Designing a minibinder against a GyrI-like domain

This site on a GyrI-like small molecule binding domain-containing protein from the Terrabacteria group sets aromatic and aliphatic side chains beside amides and acids. A binder has to cover the oily surface while leaving the polar groups with partners, either its own or water.

The target sequence is: MKQIPKQPAQLFAGHAYTVENSDQLGTFQPAWQDFEAQLGFKTLDDLAEIPNRSAMVVFSPYDTFLYWIGSLLPADAAVPKPYEAFRLPEATAGQVRQPATSVLLKQLPLATSFNKGLQIIEKAGYPLPERLGQTDHPYYLESYLIQDGAVHQVAYRLYIDPHQLKGVDEYE

The starting minibinder, 65 residues long, is: SEIPLAAVIFIFYELYRLQRRARRAGDTNPDHQFDFDELEEVDPGNEPAWQALAQRMIDAIEKLR

Computed backbone of the complex, before any changes:
Amino acid sequence: MKQIPKQPAQLFAGHAYTVENSDQLGTFQPAWQDFEAQLGFKTLDDLAEIPNRSAMVVFSPYDTFLYWIGSLLPADAAVPKPYEAFRLPEATAGQVRQPATSVLLKQLPLATSFNKGLQIIEKAGYPLPERLGQTDHPYYLESYLIQDGAVHQVAYRLYIDPHQLKGVDEYE
Amino acid sequence: SEIPLAAVIFIFYELYRLQRRARRAGDTNPDHQFDFDELEEVDPGNEPAWQALAQRMIDAIEKLR
């Protein structure tokens, strides 16, 4: 069985949006505009180990999802109001990092961004869950890392519950 | 229209997995080989093109079942 590295426990601090905050193309530009206007990243950058602009898709078993905008923080960060916090577990996840120059997912339909991220994760040799929302860890993340005030890298992450892999590797 | 575009991510994932399964089973039928680069090629300002793409993915799923 292929080994999948564990990601450490982390906090995702930000705000959760729904499809009502997407546009007619399926982009979440309206949600990003709202987040930046109402909350912003200044406080989050002070708390993050590495400043980041991140989206987290939390899939449900009912063909719906939440779209979180915010930043990944250390698990012990003290997240102030009005930010919300979501605890990501210490758990197995496929993650791939690539060079990036902008938060590209702001400009793309979510399905387009996810297709790219999923292909990258699979090409790296990580197995894929049989269903997105019927797993203990239904999380997909794109994290854009900031260095010297500019985006320099993107990390694609898909949490992979090893107990959900039975059908994936056998025949999918 | 919001609901169909929100559902595209789930339609994509179903097709992606079915097509991967067929390929691993030795299927070389070109009619079973949807080009996922189409998701990157659709004009973001063109909603009818997105709807047509979603329908083509659904049709491709049906071919693989």
């Amino acid at each position: 069985m292929k080994q999948i590295p564990k990601q450490p426990a982390q906090l995702f601090a930000g705000h959760a949006y729904t499809v009502e905050n997407s546009d007619q193309l399926g982009t979440f530009q309206p949600a990003w505009q709202d987040f930046e206007a109402q909350l912003g990243f200044k406080t989050l950058d002070d708390l993050a180990e590495i400043p980041n602009r991140s989206a987290m898709v939390v899939f449900s078993p009912y063909d719906t999802f939440l779209y979180w905008i915010g930043s990944l923080l250390p698990a012990d960060a003290a997240v102030p109001k009005p930010y919300e916090a979501f605890r990501l577990p210490e758990a197995t996840a496929g993650q791939v990092r690539q060079p990036a120059t902008s938060v590209l997912l702001k400009q793309l339909p979510l399905a387009t961004s996810f297709n790219k991220g999923l292909q990258i994760i699979e090409k790296a040799g990580y197995p894929l869950p049989e269903r997105l929302g019927q797993t203990d860890h239904p999380y997909y993340l794109e994290s854009y890392l900031i260095q010297d005030g500019a985006v320099h890298q993107v990390a694609y992450r898909l949490y992979i519950d090893p107990h959900q892999l039975k059908g994936v590797d056998e025949y999918e | 229209s919001e609901i169909p575009l929100a559902a595209v991510i789930f339609i994509f994932y179903e097709l992606y997995r079915l097509q991967r399964r067929a390929r691993r089973a030795g299927d070389t039928n070109p009619d079973h080989q949807f080009d996922f680069d189409e998701l990157e090629e659709v004009d973001p300002g063109n909603e009818p093109a997105w709807q047509a793409l979603a329908q083509r993915m659904i049709d491709a799923i049906e071919k693989l079942r």

The binder's first helix supplies most of the starting interface, with smaller contributions from the second and third. Every structure and outcome here is a computed prediction, with no affinity measurement behind it. Each trial makes a substitution in the baseline, the best design so far, and is compared with it.

Does W50Q increase binding to the target, decrease it or leave it unchanged? Predicted binding increases. In the binder's third helix, Trp50 rests against target Pro109, whereas Gln50 lies against target Leu25 and hydrogen-bonds to its backbone. A flexible amide may suit this loop surface better than a bulky indole. W50Q enters the baseline.

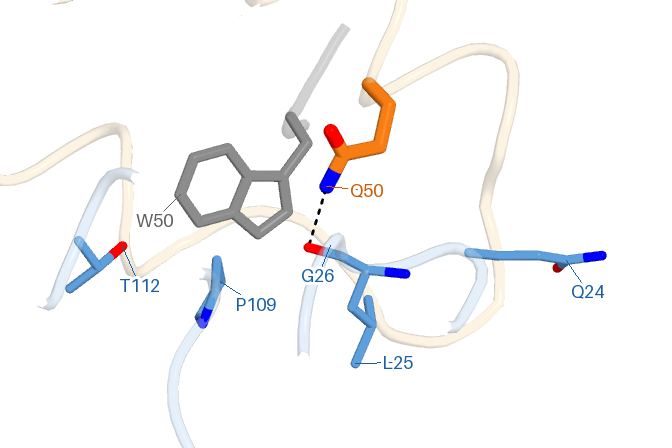
W50Q is shown with the old side chain in gray, the new one in orange and target residues, including Leu25 and Pro109, in blue. These views use one predicted model apiece and draw its polar contacts as dashes; the text follows the consensus of the predictions, so the two can differ.

Would Y16R help or hurt the interaction? It is predicted to help. Tyr16, in the binder's first helix, contacts target Leu118, Gln119, Glu122 and Leu128 and hydrogen-bonds to Glu122. Arg16 keeps the Leu128 contact and forms a salt bridge with Glu122, while binder Arg24 gains one with target Glu130. Positive charge probably complements this acidic patch better than a neutral hydroxyl does. Y16R is carried forward.

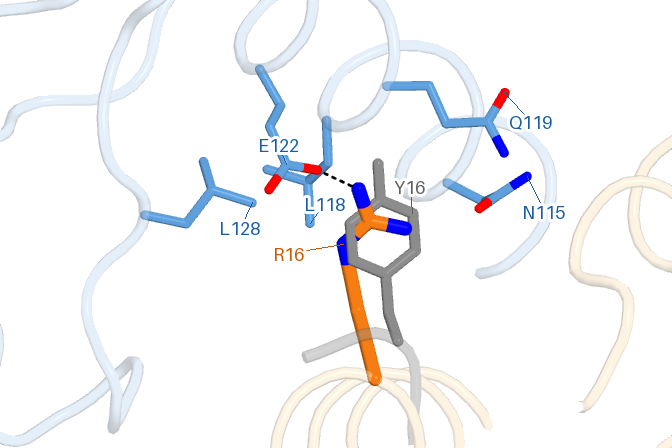
Y16R is shown with target Leu118, Gln119, Glu122 and Leu128.

Can I order F36H without worrying about losing binding? No, binding is expected to drop. Phe36, in the binder's second helix, hydrogen-bonds through its backbone to target Asn115, which His36 only grazes. Binder Leu39 also loses contact with target Ala111. Because the lost bond involves the backbone, the phenyl ring may act indirectly, by holding this helix in position. Phe36 stays.

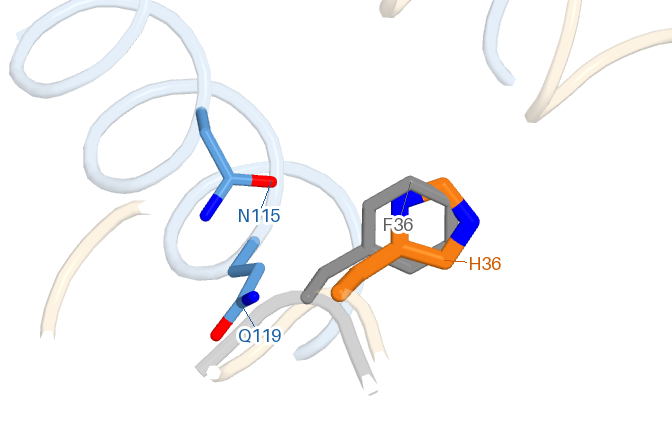
F36H is shown with target Asn115 and Gln119.

If L5Y were adopted, would it be worth keeping? No, predicted binding declines sharply. Leu5, early in the binder's first helix, sits against target Leu25, and Tyr5 reaches Gly26 and Pro109 as well. However, binder Leu39 parts from target Ala111, and binder Pro44 from target Leu108. The larger ring may win its local contacts by unseating other parts of the binder. The baseline keeps Leu5.

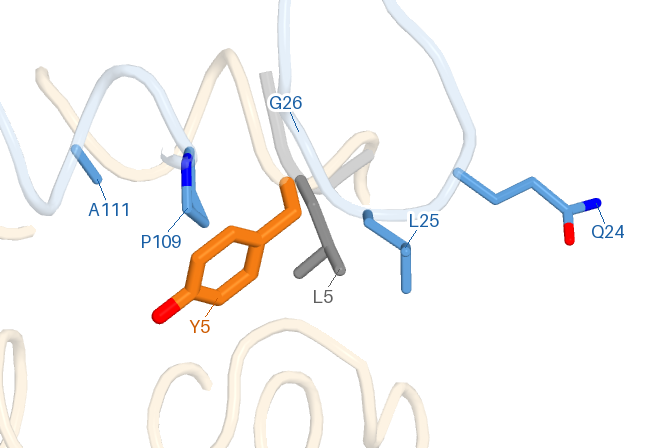
L5Y is shown with target Leu25, Gly26 and Pro109.

Is binding increased, decreased or unchanged by F12V? It is increased in the prediction. Phe12, in the binder's first helix, meets target Phe114, Asn115 and Leu118, while Val12 meets only Asn115. In exchange, binder Arg16 gains a hydrogen bond to target Asn115 and contact with Gln119, and binder Arg17 forms a salt bridge with target Asp169. The smaller side chain plausibly lets its neighbours settle against the target. F12V joins W50Q/Y16R in the baseline.

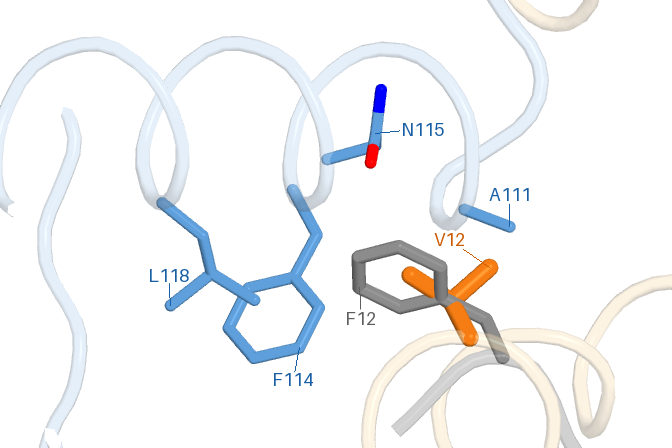
F12V is shown with target Phe114, Asn115 and Leu118.

Would Q50T help or hurt the interaction with the target? It hurts the modelled interaction. In the current baseline, binder Gln50 only brushes target Pro109, and Thr50 makes no lasting contact. Binder Arg17 loses its salt bridge to target Asp169, and binder Leu39 its contact with target Ala111. So slight a local change explains little, though a beta-branched residue may disturb the third helix. Gln50 stays.

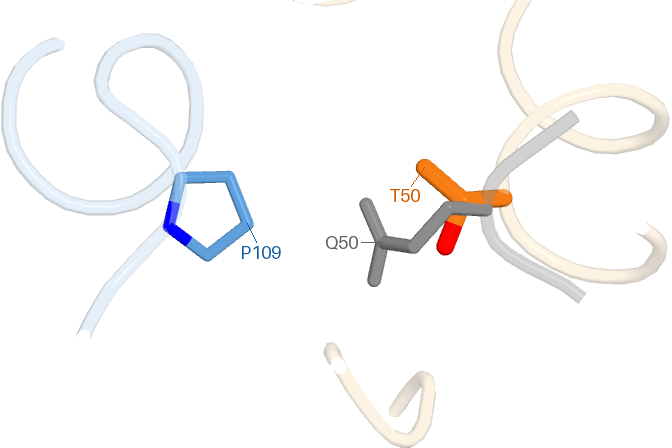
Q50T is shown with target Pro109.

Is L39K safe to order without losing binding? No, predicted binding falls steeply. Leu39, in the binder's second helix, lies against target Ala111 and Asn115. Lys39 finds no stable partner on the target, and the backbone hydrogen bond from binder Phe36 to Asn115 disappears. A charged side chain is costly to remove from water, which may keep it out of the spot that leucine fills. Leu39 is retained.

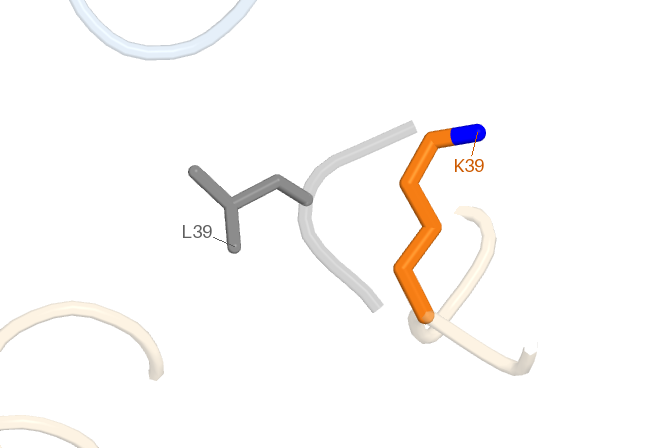
L39K is shown with the old binder laid onto the new pose.

Would F10L be worth keeping for binding purposes? Not especially; computed binding barely changes. Phe10, in the binder's first helix, contacts target Phe59, Asp63, Thr64 and Phe65, and Leu10 keeps all but Thr64. Binder Arg16 no longer lies against target Gln119, nor binder Glu47 against target Leu25. An aromatic ring appears unnecessary here, but without a gain the baseline keeps Phe10.

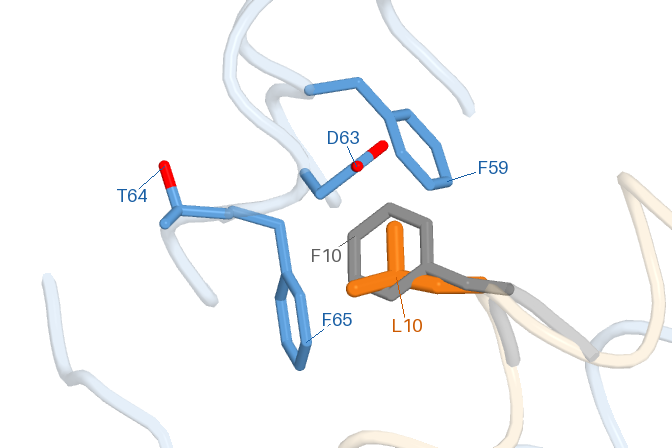
F10L is shown with target Phe59, Asp63, Thr64 and Phe65.

Does Q50I raise binding, lower it or leave it unchanged? It lowers predicted binding. Where binder Gln50 skims target Pro109, Ile50 skims both Leu25 and Pro109. Packing is lost between binder Arg16 and target Gln119, and between binder Leu39 and target Ala111. Isoleucine is beta-branched like threonine, so both results fit the idea that this helix position prefers a flexible side chain without that branch. Gln50 remains.

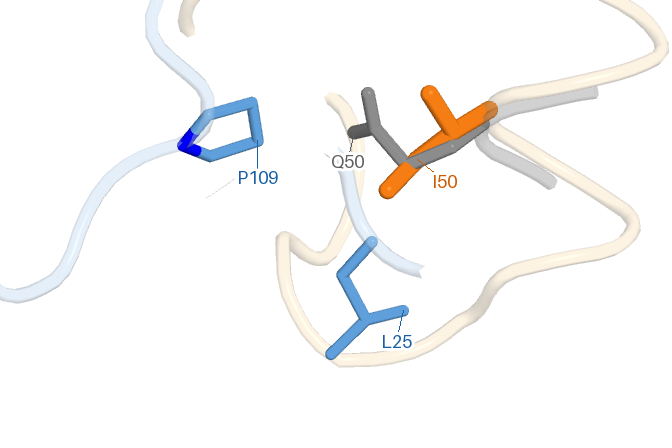
Q50I is shown with target Leu25 and Pro109.

Would G45R help or hurt? Neither, really, according to the prediction. Gly45, in a binder loop, hardly reaches target Leu25, while Arg45 rests against it. The arginine gains no salt bridge with the target, and its added contact may merely offset the cost of ordering a long side chain. The substitution is not carried forward.

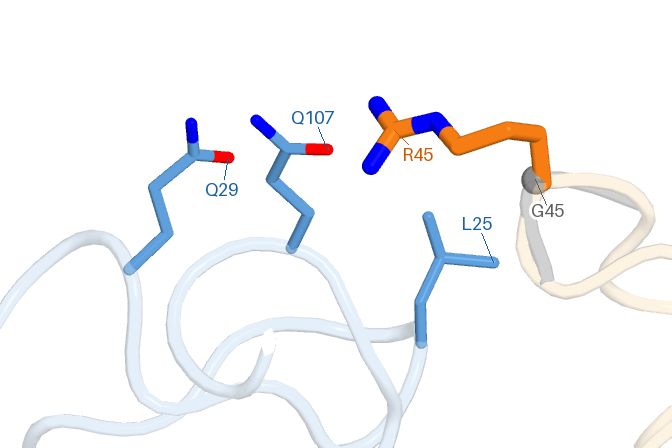
G45R is shown with target Leu25, Gln29 and Gln107.

Can I order L5H and count on keeping binding? No, binding is predicted to drop. Binder Leu5 contacts target Leu25, while His5 spreads across Gln24, Leu25 and Gly26 and hydrogen-bonds to the Gln24 backbone. Yet binder Arg17 and Arg24 lose their salt bridges to target Asp169 and Glu130, and binder Leu39 leaves target Ala111. As with tyrosine, a polar ring here seems to shift the wider interface. Leu5 stays.

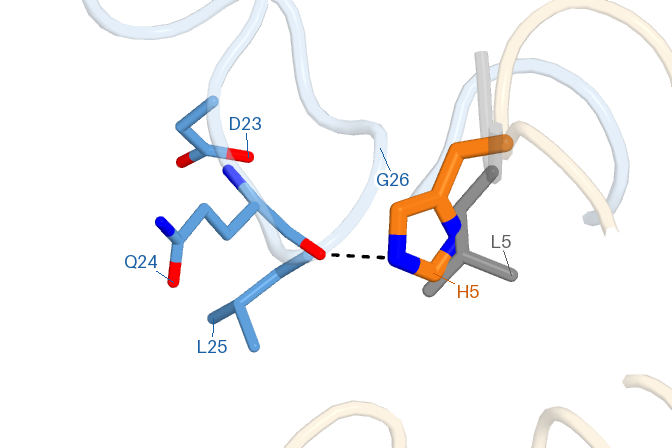
L5H is shown with target Gln24, Leu25 and Gly26.

If I9W were adopted, would it earn its place? No, modelled binding declines greatly. Ile9, in the binder's first helix, nestles among target Phe59, Phe65, Leu110 and Phe114, and Trp9 adds Ala111 and Leu132. Around it, binder Ala6 trades target Val19 for Gly26, binder Phe10 loses target Phe59, and binder Arg16 stops packing against target Gln119. The indole is probably too large to occupy this hydrophobic cluster without displacing the helix. Ile9 is retained.

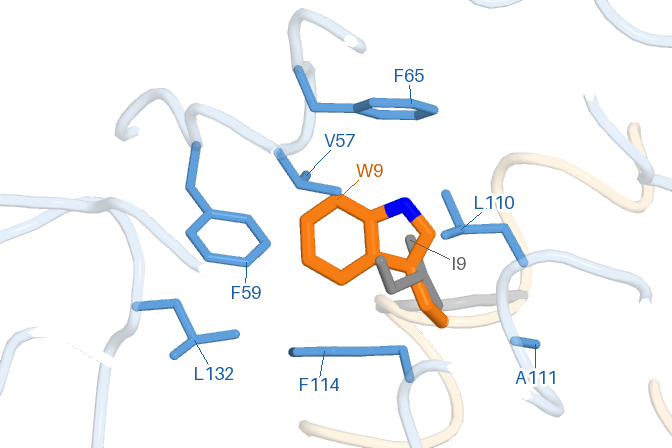
I9W is shown with target Phe59, Phe65, Leu110, Phe114 and Leu132.

Is binding increased, decreased or unchanged with R16S? Predicted binding is decreased. Binder Arg16 hydrogen-bonds to target Asn115 and Gln119, lies along Leu118 and Gln119, and forms a salt bridge with Glu122. Ser16 holds none of these contacts, presumably because it lacks both the reach and the charge. The baseline keeps Arg16.

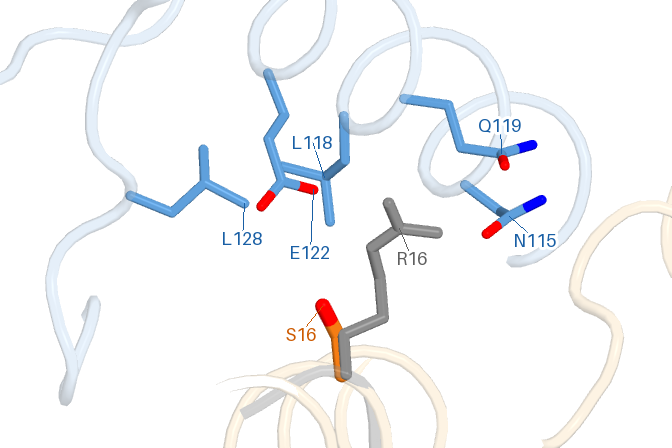
R16S is shown with target Asn115, Leu118, Gln119 and Glu122.

Would L39I help or hurt the interaction? Neither; predicted binding is about the same. Binder Leu39 contacts target Ala111 and Asn115, whereas Ile39 contacts Thr112 and Asn115. Binder Phe36 loses its packing against Asn115, and binder Arg17 its salt bridge to target Asp169. Set beside the lysine result, this suggests that hydrophobic character matters more here than exact shape. Leu39 stays.

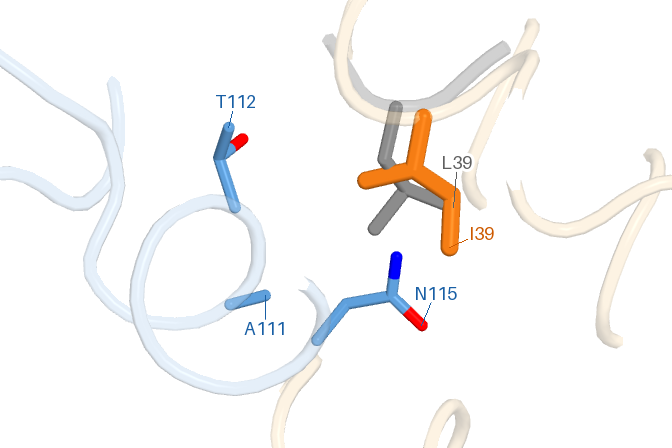
L39I is shown with target Ala111, Thr112 and Asn115.

Can I order F10N without worrying about losing binding? Yes, binding is expected to hold steady. Binder Asn10 gives up the ring's contacts with target Phe59, Thr64 and Phe65, but stays against Asp63 and hydrogen-bonds to its backbone. The salt bridge from binder Arg17 to target Asp169 is lost. The new bond may compensate, or this position may simply contribute little. Phe10 remains in the baseline.

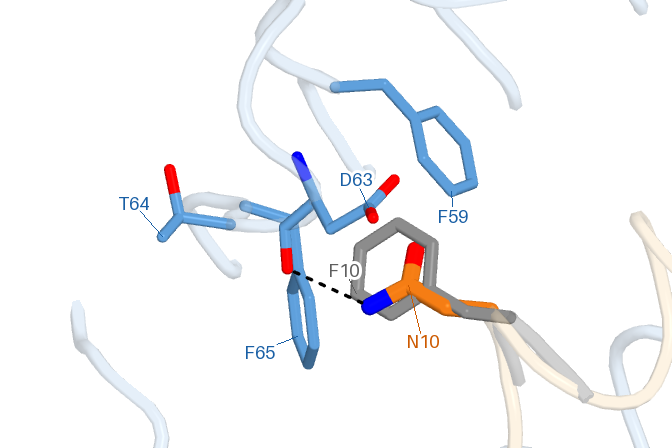
F10N is shown with target Phe59, Asp63, Thr64 and Phe65.

If R17Y were adopted, would it be worth keeping? Not especially; predicted binding hardly moves. Arg17, in the binder's first helix, touches target Glu130 and pairs with Asp169, but also sits near the like charge of target Arg131. Tyr17 keeps only the Glu130 contact, and binder Arg24 loses its salt bridge to that residue. Relief from repulsion may balance the lost attraction. Arg17 stays.

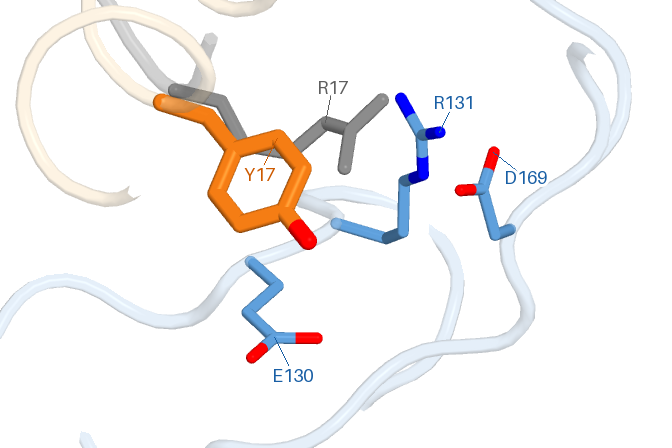
R17Y is shown with target Glu130, Arg131 and Asp169.

Does R20K increase binding, decrease it or leave it unchanged? Computed binding decreases by a large margin. Arg20, in the binder's first helix, lies against target Leu128. Lys20 instead meets target Glu122 in a salt bridge, and binder Tyr13 picks up Leu128. Binder Arg17 and Arg24 lose their salt bridges to target Asp169 and Glu130, and binder Pro44 leaves target Leu108. The binder may have shifted, but R17Y loses the same salt bridges without penalty, so the contacts do not fully explain the drop. Arg20 is retained.

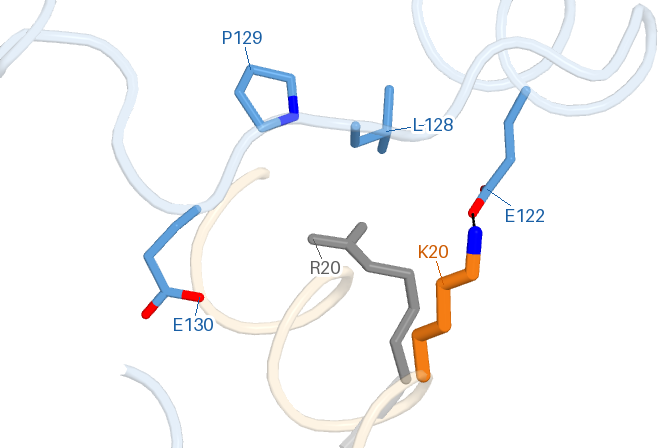
R20K is shown with target Glu122, Leu128, Pro129 and Glu130.

The best design of the series is F12V/Y16R/W50Q. It ranks far above the start in predicted binding, and its interface is modelled with confidence.

Its sequence is: SEIPLAAVIFIVYELRRLQRRARRAGDTNPDHQFDFDELEEVDPGNEPAQQALAQRMIDAIEKLR

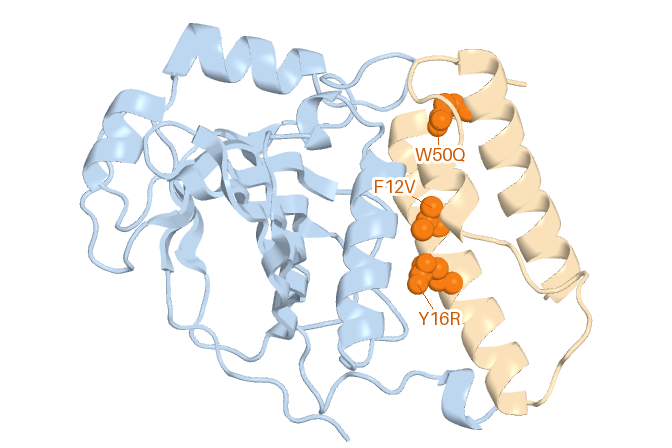
The whole final complex is shown with the target in pale blue, the binder in pale orange and the side chains of F12V/Y16R/W50Q as orange spheres.

The predictions favor a binder whose first helix is hydrophobic where it meets the target's aromatic cluster and positively charged where it meets the acids. Binder Ile9 fits among target Phe59, Phe65, Leu110 and Phe114. Binder Tyr13 lies against target Phe114, Leu118 and Leu132 and hydrogen-bonds to the Pro129 backbone, though no substitution tests it. Further along the binder, arginine is preferred at position 16, where it reaches target Asn115, Gln119 and Glu122, and at position 20, where lysine's matching charge is not enough.

Elsewhere on the binder, the predictions favor leucine at position 5, the smaller valine over phenylalanine at 12, phenylalanine at 36, leucine or isoleucine at 39 and glutamine at 50. Positions 10, 17 and 45 tolerate the substitutions tried. The choices to avoid are polar rings at 5, tryptophan's bulk at 9, a short side chain at 16, histidine at 36, lysine at 20 or 39, and beta branching at 50. Above all, the predictions favor side chains that let the rest of the interface stay seated over those that merely add contacts of their own.